An arginine on a strand of Prp, a bacterial cysteine protease that processes a ribosomal protein, lies beneath the CDR3 loop of the nanobody (VHH) considered here. Beside it the target presents a tyrosine, a glutamate and several small or branched hydrophobic residues. All structures and outcomes below are computed predictions, plausible but untested by measurement.

Target sequence: MTRVVYKKNHGHYFECTGHSNYDQNGKDLVCAAVSTLCCTLANSLMEKGIEPIAYEDGAVVIRTSEEDLETSTIFHTVMIGFDCLAEQYGDYIEIF

Starting binder sequence: EVQLVESGGGLVQAGGSLRLSCVASGITSDLANMAWYRQPPGNERDWVATILPSSTNLADSVKGRFTVSRDNAKNTLYLQMNSLEPEDTATYYCWDIRENIWGQGTLVTVSS

In silico complex, binder last:
């Protein structure tokens, strides 16, 4: 089960943890899609000088006080991606 | 609502030890993603430690002297501070990173 948390509480908070368990053969389509979205978010923010708290296998955690339009748009866009995944693969992804 | 309450601060001689506690109340905090910060008198808050389920990271200035731990049964986060120096004098805060909630702080004064 992949767990995604996104909160707008005086800035932005993002957390992605866990395993999807969709495909046990290492070609997990859900895991690949989640990894791509996390990578996109983390790298887009690092280009702006926003460093993740954690960016490693099994855990992506990002907290920023930045509330400018560009930063907010990056989070919004990536969260739309997670919403699309959860709509199709809701047994493997929970969004909080 | 989630509340964080720090305790265990006080006056201690250089070279001494203190153990700070951060007790979480409320149903929404599981202490999964937490941090310790400190604010020296008249200065900005400085990062001390980050505690995640998979890892613990400490600032270079406190590595080897401070350790962190968690007791989920008591909903409590701990900061063990050893070999205290006057430079460690500060108000210490715990931070629930996910909920963006800070405790009120506990004052640590290290005398030389």
């Amino acid at each position: 089960m992949t767990r995604v948390v996104y909160k707008k509480n005086h800035g932005h908070y993002f957390e992605c943890t866990g395993h999807s368990n969709y495909d046990q053969n290492g070609k997990d389509l859900v895991c690949a899609a989640v990894s791509t979205l996390c990578c996109t978010l983390a790298n887009s923010l690092m280009e702006k000088g926003i460093e993740p708290i954690a960016y490693e296998d099994g855990a992506v955690v990002i907290r920023t006080s930045e509330e400018d339009l560009e930063t907010s748009t990056i989070f919004h866009t990536v969260m739309i991606g997670f919403d699309c995944l959860a709509e199709q693969y809701g047994d493997y992804i929970e969004i909080f | 609502e989630v509340q964080l309450v720090e305790s265990g601060g006080g006056l201690v001689q250089a070279g001494g030890s203190l153990r700070l506690s951060c007790v979480a109340s409320g149903i929404t905090s599981d202490l999964a993603n937490m941090a310790w910060y400190r604010q020296p008198p008249g200065n900005e808050r400085d990062w001390v430690a980050t505690i995640l389920p998979s890892s613990t990271n400490l600032a270079d200035s406190v590595k080897g002297r401070f350790t962190v731990s968690r007791d989920n049964a008591k909903n409590t986060l701990y900061l063990q501070m050893n070999s205290l120096e006057p430079e460690d004098t500060a108000t210490y805060y715990c931070w629930d990173i996910r909920e963006n909630i800070w405790g009120q702080g506990t004052l640590v004064t290290v005398s030389s």

Numbering is sequential along each chain and follows no antibody scheme. Initially, binder Trp95, Ile97 and Asn100 rest against the target's Arg63, and binder Arg98 forms a salt bridge with its Glu15. Each candidate is made from the running best, and every residue replaced is the binder's.

The first candidate has lysine in place of Asn33, a CDR1 residue hydrogen-bonded to the target's Tyr13 and Glu15, and phenylalanine in place of Leu52, a CDR2 residue grazing its Ile53 and Ala54. Carrying these changes, the binder is predicted to be greatly impaired in binding. No reliable pose emerges; either larger side chain may crowd the strands.

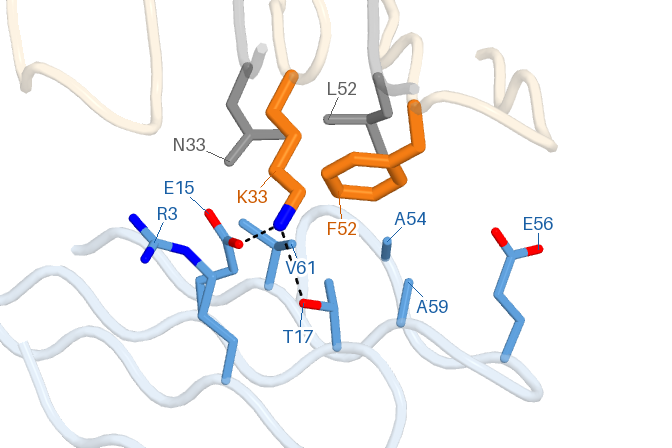
Lysine 33 and phenylalanine 52 near target Glu15, Ala54 and Val61, with old side chains gray, new ones orange and target residues blue. Throughout, dashed lines are the polar contacts of just the one model drawn; the text counts only contacts that most of the models share.

With tryptophan in place of both Asn33 and Leu52, the same positions facing the target's Tyr13 and Ile53, the modelled complex seems far more loosely bound. Its arrangement is uncertain, and lack of room for the indole rings is a plausible cause.

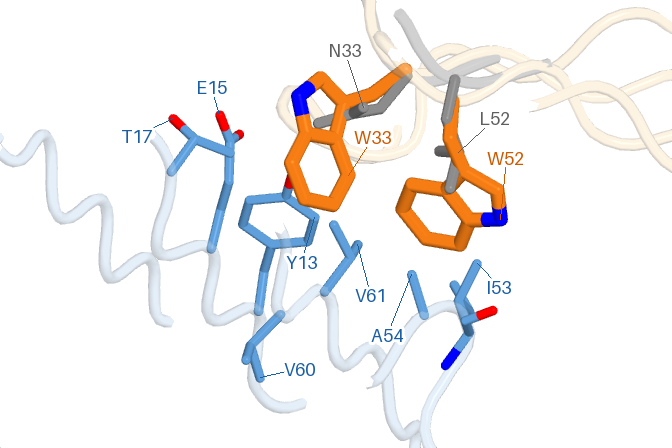
Tryptophans 33 and 52, laid onto the earlier pose, near target Tyr13, Glu15 and Ile53.

Another candidate has serine in place of Asn33 and threonine in place of Ser54, which skims the target's Glu56 and Ala59 from CDR2. This variant gains predicted affinity and becomes the running best. Ser33 keeps the hydrogen bonds to the target's Tyr13 and Glu15, Thr54 meets its Thr17, and binder Leu52 settles on its Val61. A shorter residue at 33 may allow a closer approach, although neither change is tested alone.

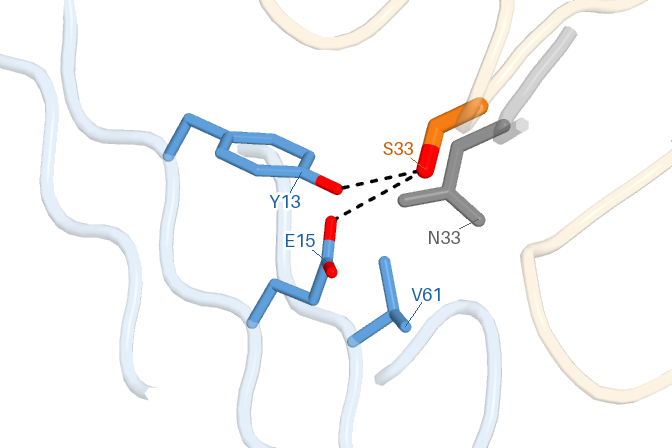
Serine in place of Asn33, with target Tyr13, Glu15 and Val61.

With glutamate in place of Ala32, which has no lasting target contact, and asparagine in place of Ser33, the partner of target Tyr13 and Glu15, this binder is expected to grip the target worse. Asn33 makes the same hydrogen bonds, but Glu32 lies near the target's Glu15. Repulsion, the longer residue at 33, or both may be responsible.

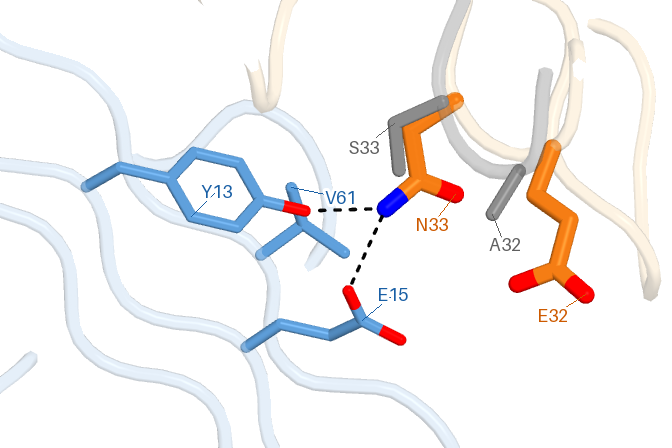
Glutamate 32 and asparagine 33, with target Tyr13, Glu15 and Val61.

Binder Pro53 rests on the target's Glu15, Ile97 on its Tyr13, Ile53 and Arg63, and Glu99 pairs with its Lys7. Were the binder to take leucine in place of both Pro53 and Ile97, and arginine in place of Glu99, the predicted result would be a large loss of binding. The pose is unresolved. Charge reversal opposite Lys7 is one suspect, altered packing another.

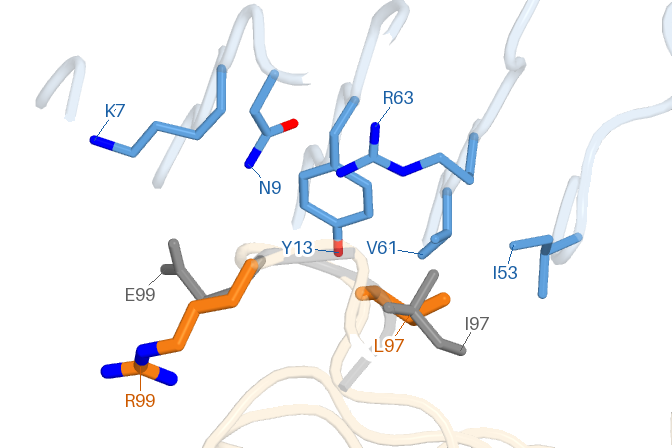
Leucine 97 and arginine 99, with target Lys7, Tyr13, Ile53 and Arg63.

The next candidate has tryptophan in place of Thr50, which brushes the target's Ile53, and phenylalanine and tyrosine in place of Arg98 and Glu99, the partners of its Glu15 and Lys7. Predicted binding is far worse than that of the running best. No dependable pose is found, perhaps because aromatic rings cannot replace the salt bridges.

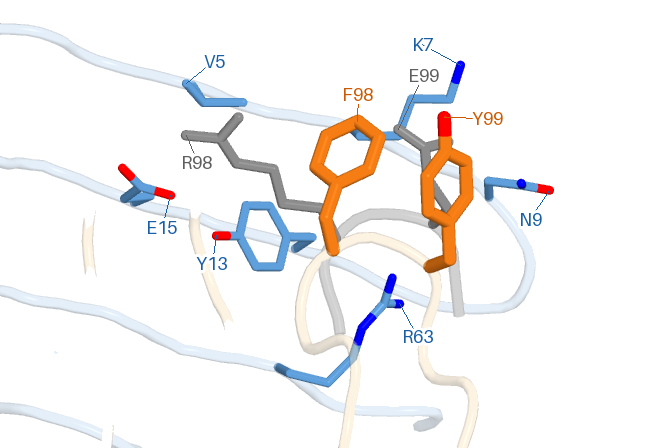
Phenylalanine 98 and tyrosine 99, with target Lys7, Tyr13 and Glu15.

Methionine in place of Ser33 and tyrosine in place of Arg98 alter residues facing the target's Tyr13 and Glu15, while aspartate in place of Asn100 alters one lying on its Arg63. Carrying all three, the binder is severely impaired in modelled binding. Its placement is uncertain; leaving Glu15 without its partners may contribute.

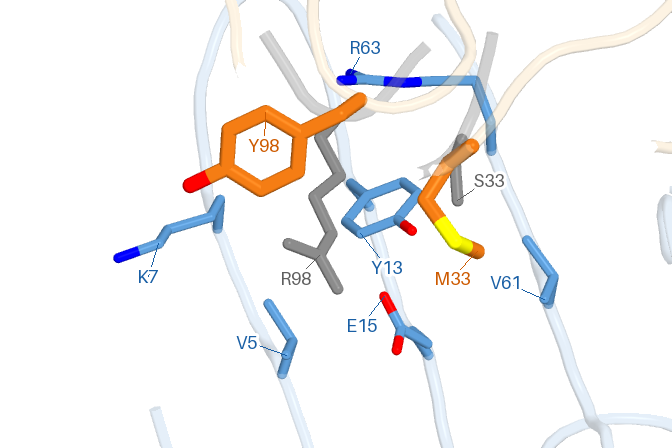
Methionine 33 and tyrosine 98, with target Tyr13, Glu15 and Arg63.

Binder Arg98 lies on the target's Tyr13, pairs with its Glu15, and has backbone hydrogen bonds involving its Asn9 and Arg63. With asparagine in place of Arg98 alone, the computed complex seems much more loosely bound. No convincing pose remains. Asparagine, like phenylalanine and tyrosine, lacks the long, positively charged side chain that this position appears to need.

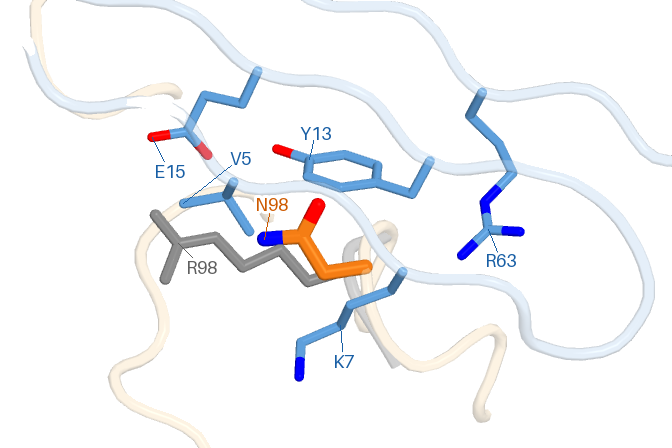
Asparagine in place of Arg98, laid onto the earlier pose, with target Lys7, Tyr13 and Glu15.

One candidate has only alanine in place of Met34, a CDR1 residue with no persistent target contact. The variant gains predicted affinity and is carried forward. Ala34 also stays off the target, but binder Arg98 now touches the target's Lys7 and Glu99 hydrogen-bonds to its Asn9. The effect is presumably indirect, perhaps through the seating of the loops.

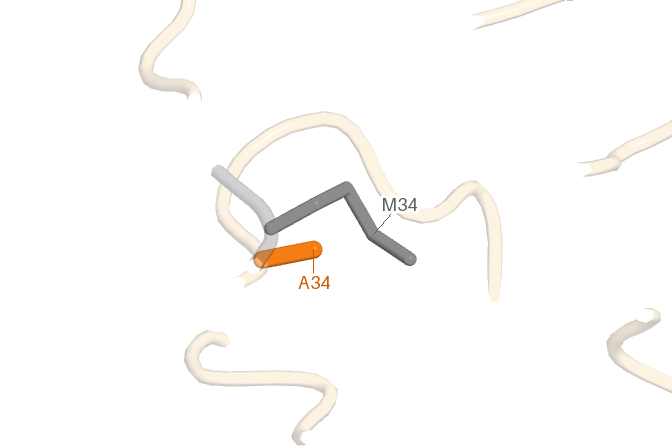
Alanine in place of Met34, with no target residue close enough to be drawn.

With lysine in place of Thr54, which contacts the target's Thr17, and tyrosine in place of Leu58, a CDR2 residue without steady contact, this binder is predicted to grip worse. Lys54 still meets Thr17 and Tyr58 finds no partner, so the contacts leave the decline unexplained.

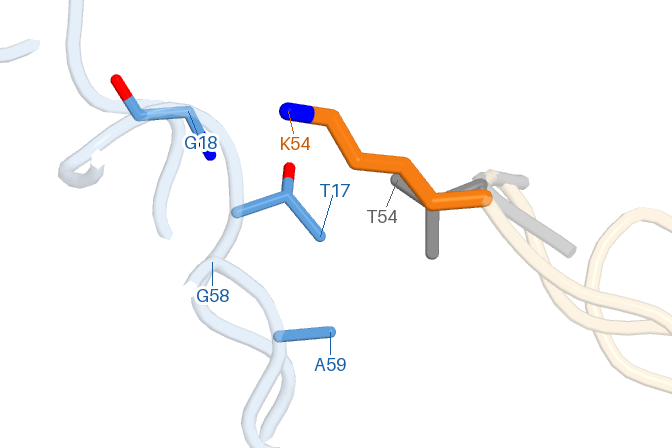
Lysine in place of Thr54, with target Thr17, Gly58 and Ala59.

Binder Leu52 now sits on the target's Ile53 and Val61, while Ile101 in CDR3 has no regular partner. Were the binder to take tyrosine in place of Leu52 and valine in place of Ile101, a large loss of binding would be expected. The pose is unreliable, possibly because the ring fits this hydrophobic patch less well than leucine.

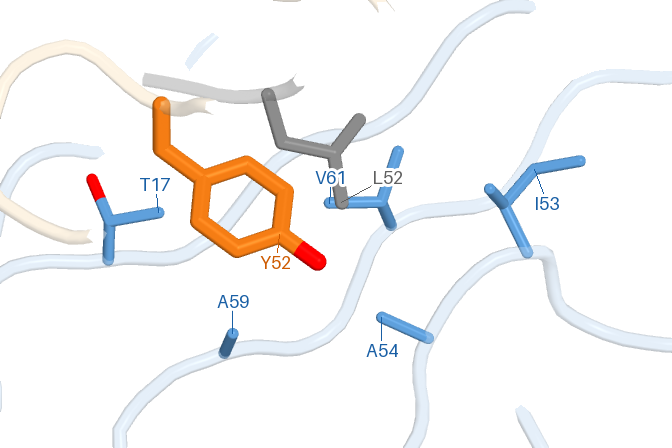
Tyrosine in place of Leu52, with target Ile53, Ala54 and Val61.

After lysine in place of Leu52, on that same patch, and arginine in place of the noncontacting Ile101, predicted binding is far below that of the running best. No clear pose results. A charge against hydrophobic side chains is probably costly, though Arg101 may share the blame.

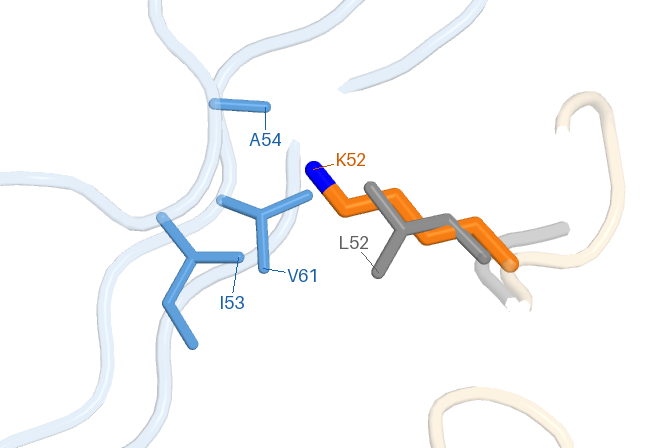
Lysine in place of Leu52, laid onto the earlier pose, with target Ile53, Ala54 and Val61.

A further candidate has methionine in place of Ala34 and tyrosine in place of Leu58, both away from the target, and aspartate in place of Asn100, which engages the target's His10, Arg63 and Ser65. Carrying these, the binder is impaired in predicted binding. Asp100 retains only His10, and binder Glu99 loses the target's Asn9. Aspartate cannot donate hydrogen bonds as the amide does, which may matter, but the candidate also undoes the favorable change at 34.

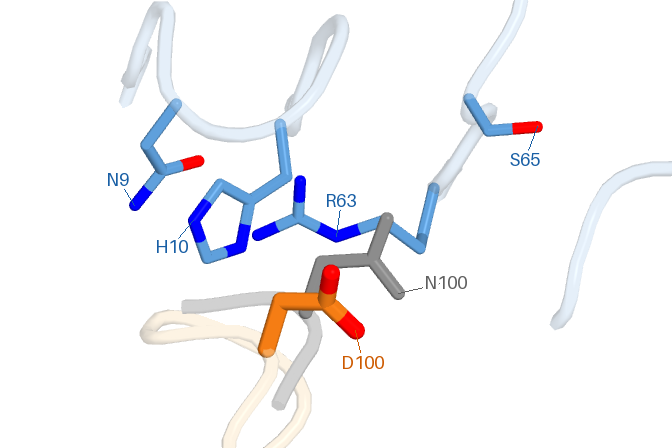
Aspartate in place of Asn100, with target His10, Arg63 and Ser65.

With valine in place of Ser33, hydrogen-bonded to the target's Tyr13, and lysine in place of Asn57, a CDR2 residue lacking a stable partner, the modelled complex seems more tightly bound. Both changes are kept. Val33 only grazes the target, whereas Lys57 forms a salt bridge with its Glu56, and binder Leu52 shifts from its Ile53 to Ala54. The new charge pair plausibly outweighs the lost hydrogen bond.

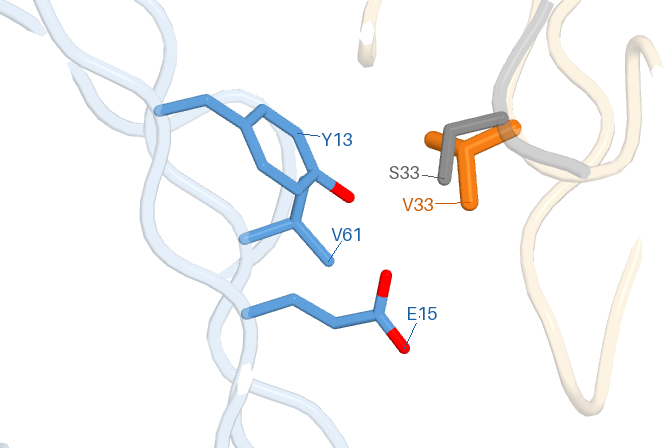
Valine in place of Ser33, with target Tyr13, Glu15 and Val61.

Proline in place of Leu52, leucine in place of Ile97 and aspartate in place of Glu99 alter the residues touching the target's Ala54 and Val61, its Tyr13, Ile53 and Arg63, and its Lys7 and Asn9, respectively. This variant loses much predicted affinity. Pro52 scarcely reaches the target, Leu97 no longer packs against Arg63, and Asp99 keeps Lys7 but not Asn9. Even conservative replacements seem able to loosen the fit.

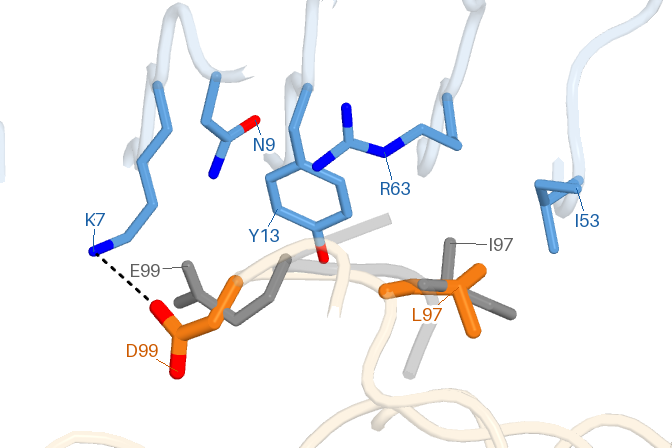
Leucine 97 and aspartate 99, with target Lys7, Asn9, Tyr13 and Arg63.

Another candidate has glutamate in place of the noncontacting Ala32, asparagine in place of Thr54 and glycine in place of Ser55, the latter pair lightly touching the target's Ala59 and Glu56. This binder is expected to grip better and becomes the running best. Asn54 rests on Ala59, and glycine, which makes no steady contact, may ease the CDR2 turn. Glu32 now shows no close approach to the target's Glu15. The credit cannot be divided among the changes.

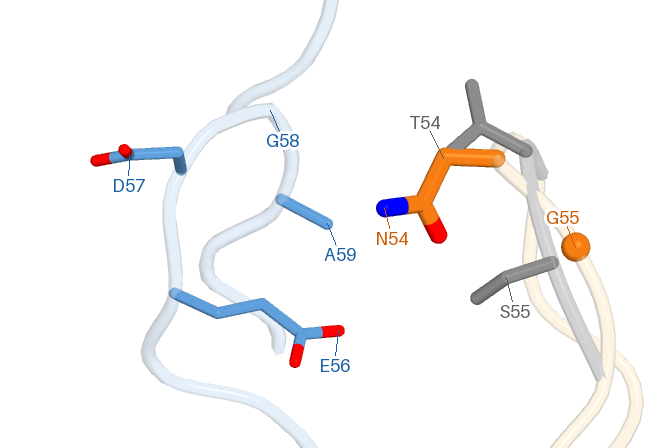
Asparagine 54 and glycine 55, with target Glu56, Gly58 and Ala59.

Were the binder to take phenylalanine in place of Leu52, which covers the target's Ala54 and Val61, and leucine in place of Ile97, which lies against its Tyr13, Ile53 and Arg63, the computed result would be a large loss of binding. Phe52 gives up Val61, and Leu97 again loses its packing on Arg63 while keeping the backbone hydrogen bond. Shape, beyond hydrophobicity, appears to matter.

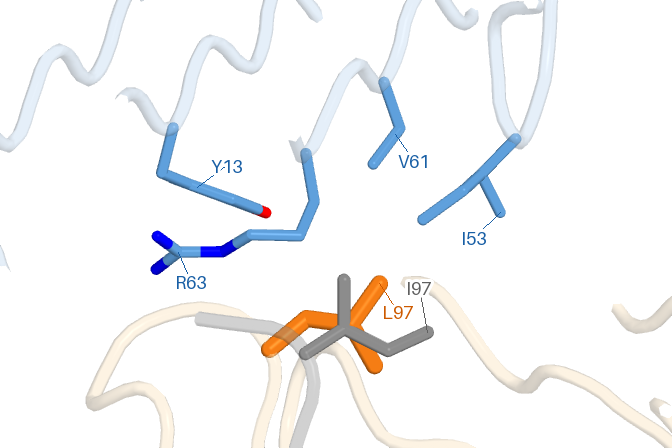
Leucine in place of Ile97, with target Tyr13, Ile53 and Arg63.

Binder Trp95 covers the target's Ile53 and Arg63, and Asn100 engages its His10, Arg63 and Ser65. After leucine in place of Trp95 and serine in place of Asn100, predicted binding is worse than that of the running best. Leu95 falls out of contact and Ser100 merely touches His10. Both seem too small to reach Arg63.

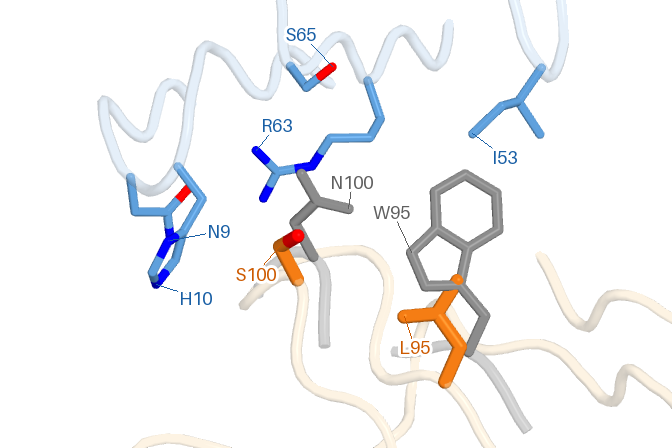
Leucine 95 and serine 100, with target His10, Ile53, Arg63 and Ser65.

The best design overall carries Glu32, Val33, Ala34, Asn54, Gly55 and Lys57. It is predicted to bind far better than the start, with a confidently modelled interface and an unchanged CDR3 sequence.

Final binder sequence: EVQLVESGGGLVQAGGSLRLSCVASGITSDLEVAAWYRQPPGNERDWVATILPNGTKLADSVKGRFTVSRDNAKNTLYLQMNSLEPEDTATYYCWDIRENIWGQGTLVTVSS

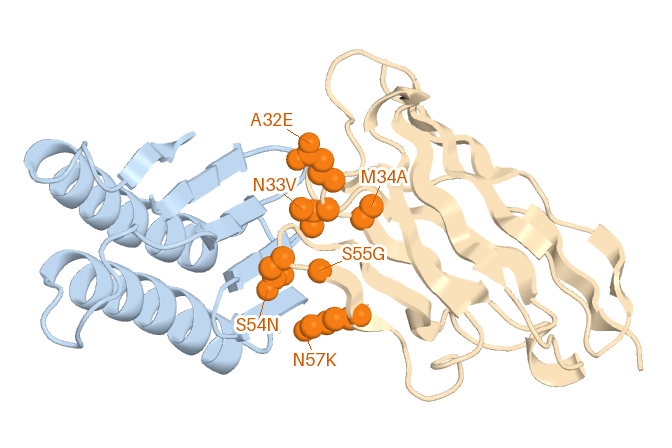
The final complex, with target pale blue, binder pale orange and side chains differing from the start as orange spheres.

The predictions favor an interface carried by CDR3. Binder Trp95 supplies a broad ring and Ile97 a beta-branched side chain against the target's Ile53 and Arg63. Arginine at 98 pairs with the target's Glu15, glutamate at 99 with its Lys7, and an amide at 100 hydrogen-bonds to its His10 and Ser65. In CDR2 they favor leucine at 52 over the target's Ala54 and Val61, and lysine at 57 opposite its Glu56. In CDR1 they favor small residues at 33 and 34.

They disfavor replacing Arg98, long or bulky residues at 33, aromatics, lysine or proline at 52, and leucine at 97. Only the changes at 34 and 98 are tested singly, so the other preferences are inferred from combinations.